Designing a nanobody against Pontibacter Immunity protein 53

The site on Immunity protein 53 from Pontibacter posed a problem of mixed chemistry. Its strands and loops displayed tyrosine rings among acidic, basic and amide side chains. Covering the rings can be favorable, but polar groups buried alongside them need new partners to replace the water they lose.

The target sequence, possibly one domain of the protein: MVFEFYLGGYGRDNNFNIILRDKNLYISTYHSIPLPEHFKLIQTDCDNDWLYLISYLKSCRWNKRYDSEILDGTQWELKVKGNGININSYGSNSYPQEFDEFLGILNRLIKSTGYSIVK

The starting binder, a nanobody (VHH): EVQLLESGGGLVQPGGSLRLSCAASGFTFDSYEDSWVRQAPGKGPEWVSGIYVRTGAIYYADSVKGRFTISRDNSKNTLYLQMNSLRAEDTAVYYCAKRVLLGLDEKSFYRGQGTLVTVSS

Computed backbone of the complex, before any changes:
């Protein structure tokens, strides 16, 4: 299964990068220099918040690209493949309808890191 | 394996110009964020410019805005930094950095070895 998520942009306090590898989420953050020195890890095996996130994403139908005329601000990318999910979407200050709920679920999953990802 | 090789550094007088290149080799063609970062002697790293490859959004640090231009040749997977009106404070080792979506061996972030730019009279 592939799960890769980025939300960030120039001028933001935190840029978040999340990648699934071998049933672990690897979460890194950086301010402006995209060379983070370490990452935090969340095991997904038998995790109820992870299972809920995957179930939620199964019902999502996202366009490939979400554009706005605002070039500054938030950039995001989500790629999820497997378990009946096929999402490969990205955007600039524009989002699918389900995005706020997706972030809410994701933030519960990563709560132990102390991170909170906002638009 | 992904390798990043910076080139185009050298010694130049104030007001001069240089063009830096960053050639990527290996199997990662879909970078998502390409950046130039510099480190002056005795100082911490400083972000210079970046491009979000899929959206095309481009950003510059205030200290270089209007003097430097980032660009990318997608056919060659090469990142450029055109540096004009160079000043002594631009003296640094310049690195390219890439964030990739499908990183190798737990890596999503790559940096080259750097190229030295010296701006001196």
């Amino acid at each position: 299964m592939v799960f890769e998520f980025y939300l960030g942009g120039y001028g933001r306090d935190n840029n978040f990068n999340i990648i699934l590898r071998d049933k672990n989420l690897y979460i890194s953050t950086y301010h402006s220099i995209p060379l983070p020195e370490h990452f935090k890890l969340i095991q997904t095996d038998c995790d109820n918040d992870w299972l809920y996130l995957i179930s939620y994403l199964k019902s999502c139908r996202w366009n490939k690209r979400y554009d706005s005329e605002i070039l500054d601000g938030t950039q995001w990318e989500l790629k999820v493949k497997g378990n009946g999910i096929n999402i490969n979407s990205y955007g600039s200050n524009s989002y699918p309808q389900e995005f706020d709920e997706f972030l809410g679920i994701l933030n519960r999953l990563i709560k132990s890191t102390g991170y909170s990802i906002v638009k | 394996e992904v390798q990043l090789l910076e080139s185009g550094g050298g010694l130049v007088q104030p007001g001069g110009s240089l063009r830096l290149s960053c050639a990527a080799s290996g199997f990662t063609f879909d970078s998502y964020e390409d950046s130039w970062v510099r480190q002056a002697p005795g100082k911490g790293p400083e972000w210079v410019s970046g491009i979000y490859v899929r959206t095309g959004a481009i950003y510059y640090a205030d200290s270089v805005k209007g003097r430097f231009t980032i660009s990318r040749d997608n056919s060659k997977n090469t990142l450029y930094l055109q540096m004009n009106s160079l000043r002594a404070e631009d003296t640094a080792v310049y690195y390219c950095a890439k964030r990739v979506l499908l990183g190798l061996d737990e890596k999503s972030f790559y940096r080259g070895q750097g190229t030295l730019v010296t701006v001196s009279s």

All structures and binding effects here were computed, and none was checked by experiment. Numbering runs sequentially along each chain and follows no antibody scheme.

At the start, the nanobody used all three binding loops, CDR1 to CDR3, and part of its framework. In each round, a script edited the best binder so far, called the reference.

Round 1. Arg99Val + Leu104Tyr + Phe109Ser changed CDR3. Arg99 had contacted target Tyr6 and Tyr30, Leu104 had no steady partner, and Phe109 had rested on target Asn17, Tyr30, Pro34 and Pro36. The variant ranked better and became the reference. In a shifted pose, Val99 met target Tyr30 and Pro34, Ser109 met target Leu35, and Tyr104 lay against target Ile19 while its backbone hydrogen-bonded to target Arg21. Binder Ser31 also gained a hydrogen bond to target Glu77. The new seating may have helped, but no edit was isolated.

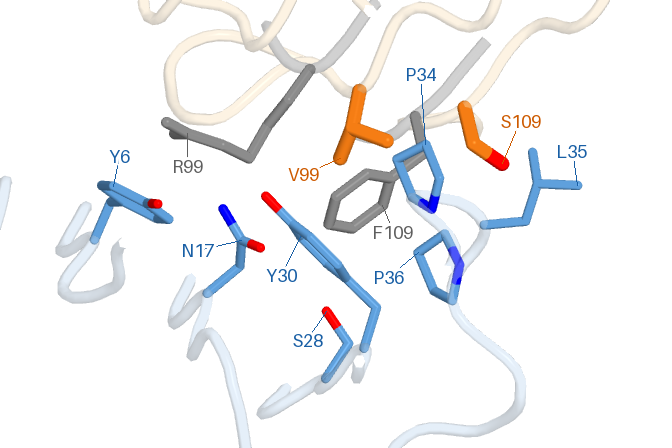
Phe109Ser and Arg99Val near target Tyr30, Pro34 and Leu35, with old side chains gray, new ones orange and target residues blue. Throughout, dashed lines are the polar contacts of just the one model drawn; the text goes by what most predictions agree on, which may be fewer bonds.

Round 2. Arg54Lys + Thr55Tyr + Asp105Thr + Ser109Lys came next. Arg54 and Asp105 had formed salt bridges with target Glu77 and Arg21, Thr55 had hydrogen-bonded to target Gln75, and Ser109 had touched target Leu35. The set was predicted to diminish binding sharply, and no reliable pose emerged. Disturbing several polar pairings together may have been too costly.

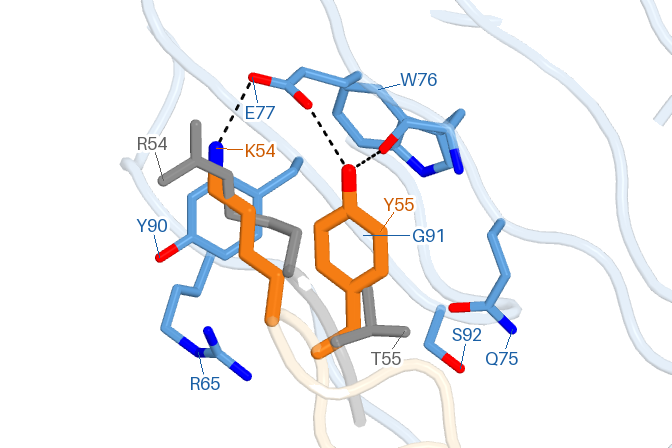
Thr55Tyr and Arg54Lys beside target Gln75, Glu77 and Tyr90.

Round 3. Tyr52Gln + Leu101Asp replaced a ring lying against target Tyr6, Gly9 and Gln75, and a leucine that shared Tyr6 and bonded through its backbone to target Asn17. This pair ranked far worse, with no dependable placement. Both edits removed nonpolar surface around target Tyr6, a plausible cause.

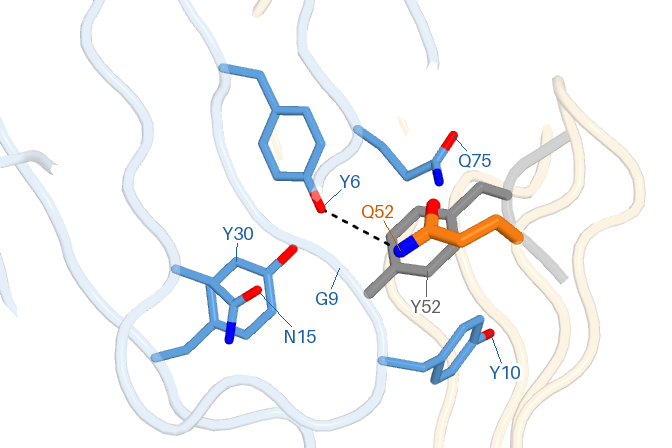
Tyr52Gln among target Tyr6, Gly9 and Gln75.

Round 4. Ser31Tyr + Tyr52Ser + Asp105His involved every binding loop. Ser31 had bonded to target Glu77, Tyr52 had covered target Tyr6, Gly9 and Gln75, and Asp105 had paired with target Arg21. Strong destabilization of the complex was predicted, and its geometry was uncertain. Losing the ring was again a suspect, though either polar position could have contributed.

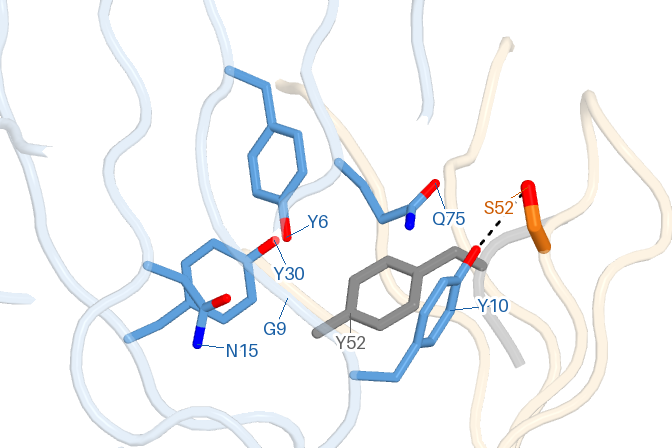
Tyr52Ser with target Tyr6, Tyr10 and Gln75.

Round 5. Val99Arg + Val100Arg + Gly103Pro + Tyr104Asn reworked CDR3. Val99 had contacted target Tyr30 and Pro34, Val100 had grazed target Asn17, the Gly103 backbone had bonded to target Glu4, and Tyr104 had engaged target Ile19 and Arg21. The combination was expected to hurt badly. Arg99 kept target Tyr30, Arg100 found no steady partner, Pro103 met target Asn17, and Asn104 only brushed target Arg21. Proline restricts the backbone and lacks an amide hydrogen, which may have mattered, as may the lost tyrosine packing.

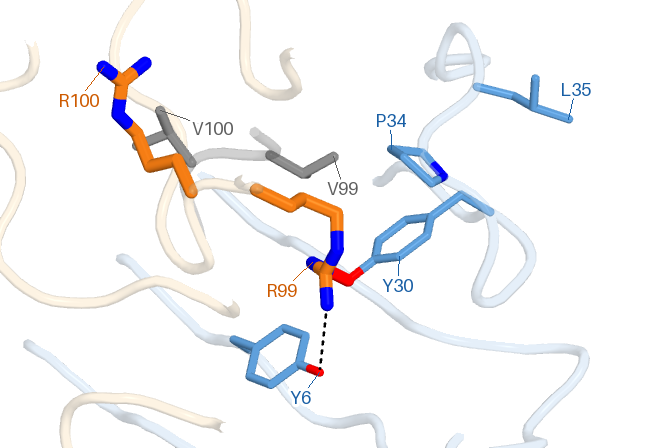
Val99Arg and Val100Arg near target Tyr30 and Pro34.

Round 6. Tyr104His + Ser108Val altered the tyrosine at target Ile19 and Arg21 and a serine that skimmed target Pro36. The result ranked far worse and could not be placed with confidence. Smaller, more polar histidine might have suited target Ile19 poorly, but the valine could also have disturbed the loop.

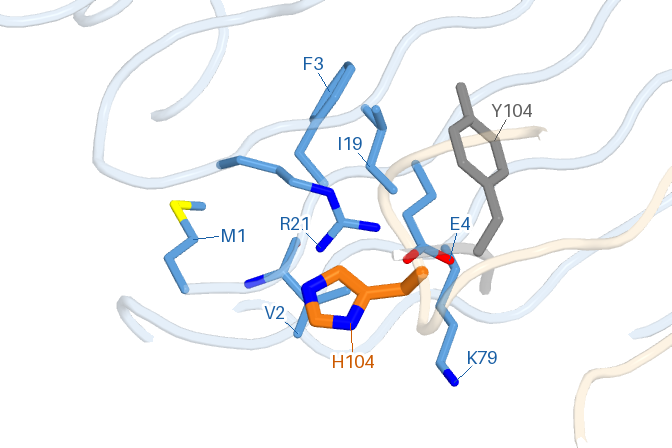
Tyr104His, overlaid on the earlier design's pose, near target Glu4, Ile19 and Arg21.

Round 7. In Thr55Gly + Ala57Asn + Tyr104Glu, the original CDR2 residues had both contacted target Gln75, while Tyr104 had lain on target Ile19. A large loss of binding was predicted, without a trustworthy pose. Glycine removed a hydroxyl and glutamate put charge where a ring had packed, so either could have been responsible.

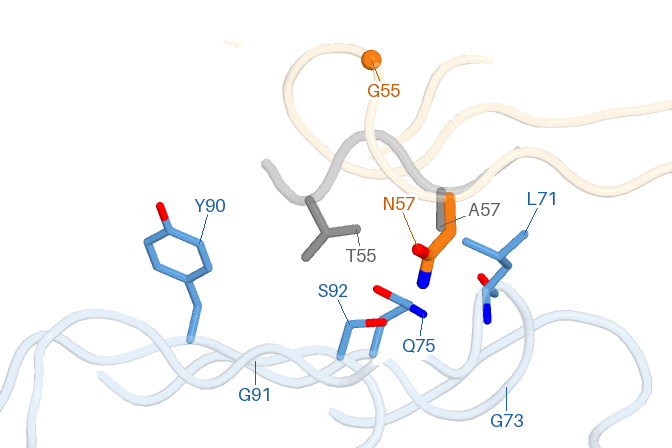
Thr55Gly and Ala57Asn, overlaid on the earlier design's pose, beside target Leu71, Gln75 and Tyr90.

Round 8. Val99Arg + Tyr104Leu + Ser109Tyr nearly restored the starting sequence. The outgoing residues had touched target Tyr30 and Pro34, Ile19 and Arg21, and Leu35, respectively. It ranked worse. The pose moved, leaving Arg99 on target Tyr30, Tyr109 on target Pro34 and Leu104 without a steady partner, while binder Ser31 lost its bond to target Glu77. This partial reversal supported the idea that the first round's seating had been useful.

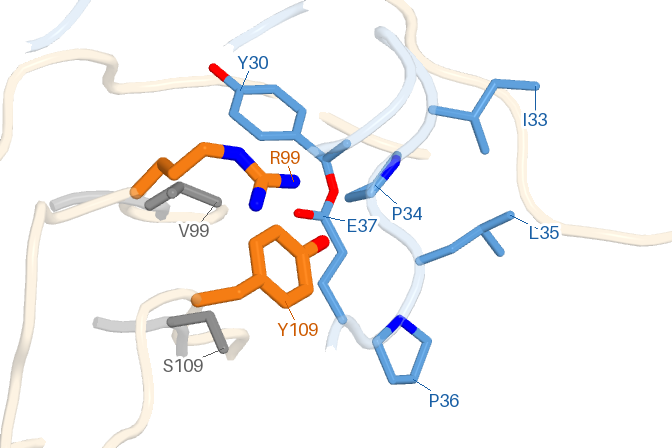
Val99Arg and Ser109Tyr with target Tyr30, Pro34 and Leu35.

Round 9. Arg54Gln + Leu102Ile + Gly103Ala + Ser109Asn mostly concerned residues facing acids. Arg54 had paired with target Glu77, Leu102 had nestled against target Glu4, Phe5 and Glu77, Gly103 had bonded to target Glu4, and Ser109 had met target Leu35. The edits were predicted to destabilize the complex greatly, and no clear pose remained. Likely costs included the missing positive charge and a more constrained CDR3 backbone.

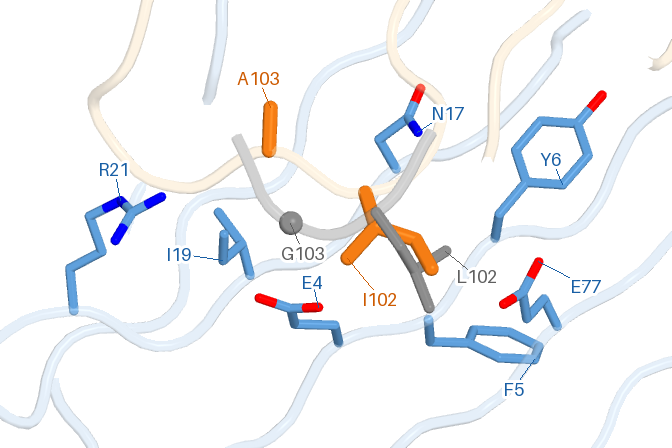
Leu102Ile and Gly103Ala, overlaid on the earlier design's pose, near target Glu4, Phe5 and Glu77.

Round 10. Tyr52Pro + Ala57Asp + Ser109Asp + Tyr110Met replaced both Tyr52 and Ala57 at target Gln75, the serine at target Leu35, and a tyrosine with no lasting contact. The design ranked far worse, its placement unresolved. Besides losing the CDR2 ring, it added carboxylates that may have been expensive to bury.

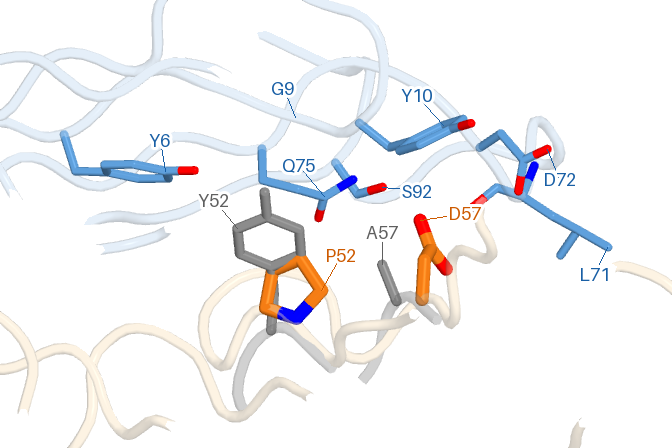
Tyr52Pro and Ala57Asp, overlaid on the earlier design's pose, with target Tyr6, Asp72 and Gln75.

Round 11. Ser31Asp + Arg54His changed a hydrogen-bond partner and a salt-bridge partner of target Glu77; the arginine had also leaned on target Tyr90. Predicted binding fell steeply, and no credible pose was found. An acid and a mostly neutral histidine probably made poor company for that glutamate.

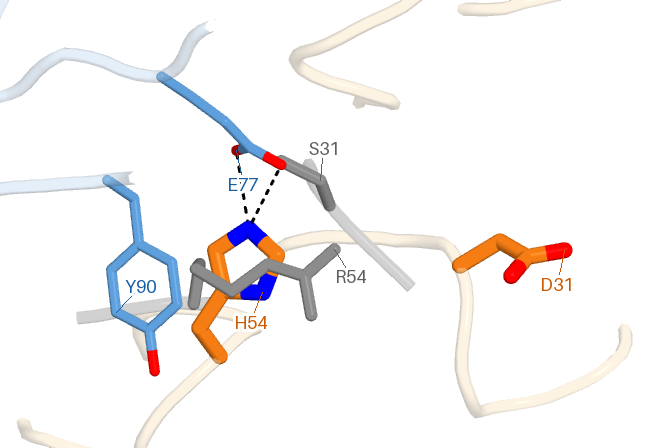
Arg54His and Ser31Asp beside target Glu77 and Tyr90.

Round 12. Ser35Leu + Ser108Leu + Ser109Trp enlarged serines that had grazed target Pro34, grazed Pro36 and rested on Leu35, respectively. These edits were expected to hurt severely, and the binder's position became uncertain. Although this stretch of the target was nonpolar, there may have been no room for so much bulk.

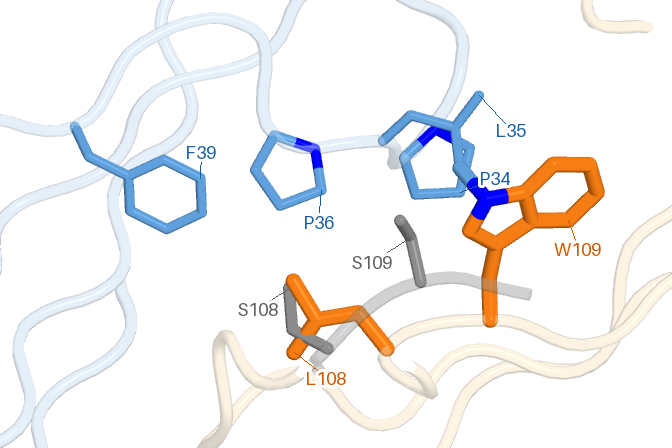
Ser109Trp and Ser108Leu near target Pro34, Leu35 and Pro36.

Round 13. Phe29Asp + Ala57Ser + Val99Arg + Val100Arg spanned all three loops. Phe29 had lacked a steady contact, Ala57 had touched target Gln75, Val99 had met target Tyr30 and Pro34, and Val100 had skimmed target Asn17. Predicted to stabilize the complex, the set became the reference. Ser57 hydrogen-bonded to target Gln75 and the Leu71 backbone, Arg99 lay on target Tyr30, Arg100 brushed the same ring, and Asp29 remained unengaged. The new hydroxyl offered a plausible, unisolated explanation. Both arginines had appeared in round 5, which shifted suspicion there toward Gly103Pro and Tyr104Asn.

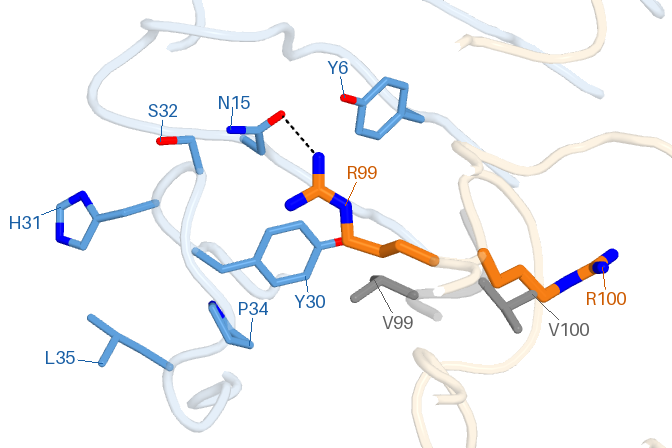
Val99Arg and Val100Arg with target Tyr6, Tyr30 and Pro34.

Round 14. Tyr52Met + Gly103Arg replaced a tyrosine that now touched target Gln75 and bonded to the Tyr10 backbone, and the glycine bonded to target Glu4. The pair ranked far worse. Met52 settled on target Tyr6, Arg103 scarcely reached target Glu37, and binder Thr55 lost contact with target Arg65 and Gly91. Methionine could not supply a hydroxyl, and a side chain at binder position 103 may have distorted CDR3.

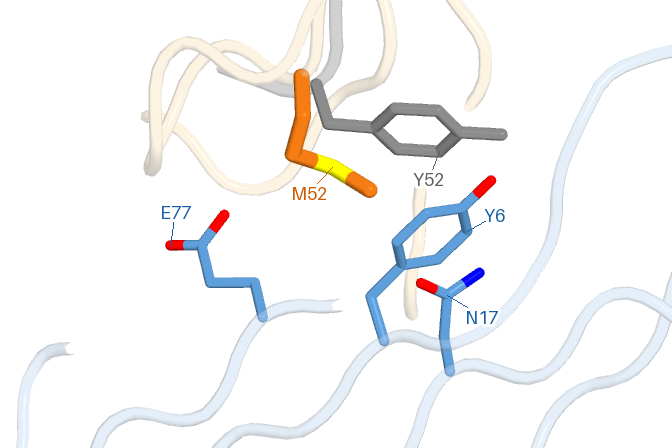
Tyr52Met, with the old binder overlaid on the new pose, near target Tyr6, Asn17 and Glu77.

Round 15. Thr55Asn + Arg99Tyr + Leu102Thr + Asp105Glu followed. Thr55 had contacted target Arg65, Gln75 and Tyr90 through Ser92, Arg99 had lain on target Tyr30, and Leu102 had covered target Glu4, Phe5 and Glu77. Asp105 had no steady partner in this reference. The changes were predicted to diminish binding greatly and gave no reliable structure. Disrupting the well-surrounded threonine and leucine was one possible cause.

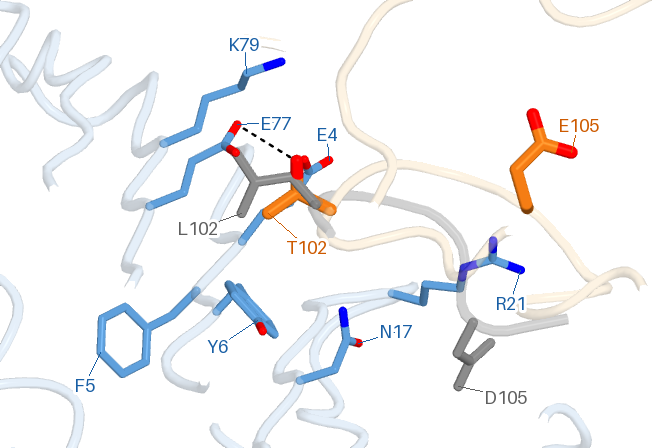
Leu102Thr and Asp105Glu among target Glu4, Phe5, Arg21 and Glu77.

Round 16. Tyr59Met + Glu106Gly exchanged a ring resting on target Tyr10 and a glutamate without a lasting contact. The pair was predicted to boost binding and was carried forward as the reference. Met59 stayed on target Tyr10, and Gly106 lightly touched target Phe39. Binder Glu33 and the Ile51 backbone gained hydrogen bonds to target Tyr10, although binder Thr55 and Ser57 gave up some contacts. Flexible methionine may have let the binder close around that ring, but the glycine's share could not be separated.

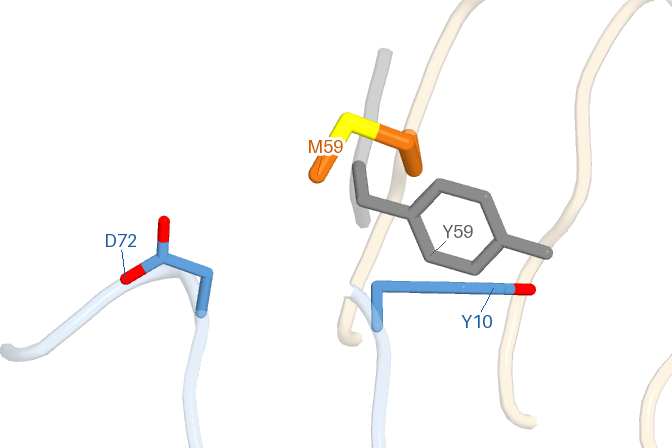
Tyr59Met beside target Tyr10 and Asp72.

Round 17. Glu33Lys + Gly50Tyr + Thr55Lys + Ser57Ile altered CDR1 and CDR2. Glu33 had bonded to target Tyr10, which Gly50 grazed, while Thr55 and Ser57 had bonded to target Gln75 and the Leu71 backbone, respectively. The variant ranked far worse, with no convincing pose. Larger side chains probably crowded this region and broke its hydrogen bonding.

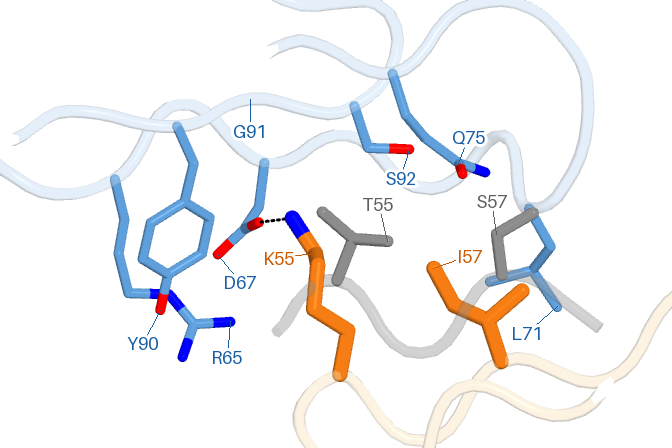
Thr55Lys and Ser57Ile near target Leu71, Gln75 and Ser92.

Round 18. Gly50Ile + Tyr52Gln + Asp105Gln replaced the glycine near target Tyr10, the tyrosine set among target Tyr6, Gly9, Tyr10 and Gln75, and the aspartate again paired with target Arg21. A heavily destabilized complex was predicted, too uncertain to reveal new contacts. Every replacement of binder Tyr52 had fared badly, suggesting that it mattered, though it was never edited alone.

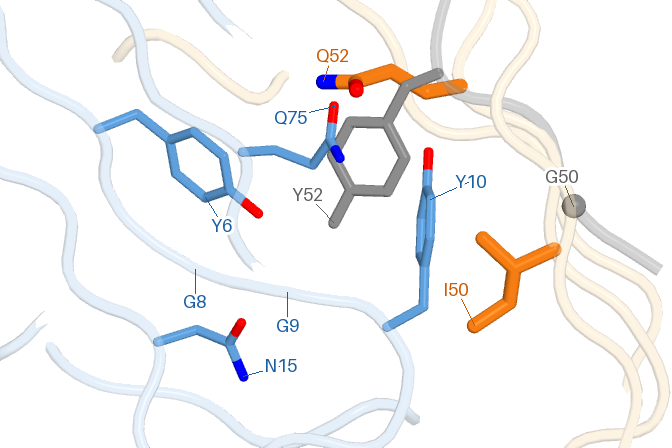
Tyr52Gln and Gly50Ile with target Tyr6, Gly9, Tyr10 and Gln75.

Round 19. Arg99Lys + Gly103Ile changed an arginine that lay on and hydrogen-bonded to target Tyr30, and a glycine just touching target Glu4 and Ile19. The pair was expected to hurt greatly. Lys99 kept target Tyr30 and formed a salt bridge with target Glu37, while Ile103 met target Asn17 and Phe39. However, binder Glu33 lost target Tyr10 and binder Ser57 lost target Gln75. Local gains in CDR3 seemed to come at the other loops' expense.

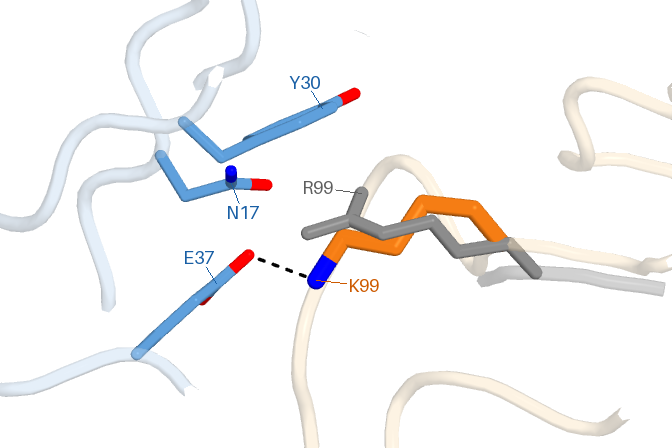
Arg99Lys near target Asn17, Tyr30 and Glu37.

The best design overall came from round 16: EVQLLESGGGLVQPGGSLRLSCAASGFTDDSYEDSWVRQAPGKGPEWVSGIYVRTGSIMYADSVKGRFTISRDNSKNTLYLQMNSLRAEDTAVYYCAKRRLLGYDGKSSYRGQGTLVTVSS

It carried Phe29Asp + Ala57Ser + Tyr59Met + Val100Arg + Leu104Tyr + Glu106Gly + Phe109Ser, with position 99 back to arginine. It ranked far better than the start, and its interface was predicted with confidence.

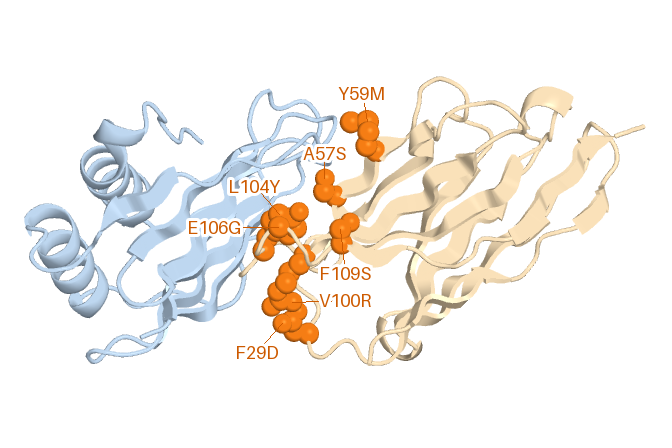
The final complex, with the target pale blue, the binder pale orange and side chains that differ from the start as orange spheres.

The predictions favored a binder that both covered the target's tyrosines and offered them hydrogen bonds. Binder Tyr52 did this for target Tyr6, Glu33 for target Tyr10, and Arg99 for target Tyr30, although valine was also tolerated at 99. Binder Trp47 and Met59 added nonpolar cover on target Tyr10. Around target Gln75 and Leu71, the preferred designs had small hydroxyl side chains at binder positions 55 and 57.

The target's charges were best matched by binder Arg54 and Ser31 at target Glu77 and binder Asp105 at target Arg21. The favored CDR3 laid Leu101 and Leu102 across the target strands, followed by glycine at 103 and tyrosine at 104.

The predictions disfavored sets of edits that replaced binder Tyr52, Arg54 or Thr55, gave Gly103 a side chain, made Leu101 or Leu102 polar, or added bulk at 50, 108 or 109. Because edits always came in groups, these preferences remained inferences about individual positions.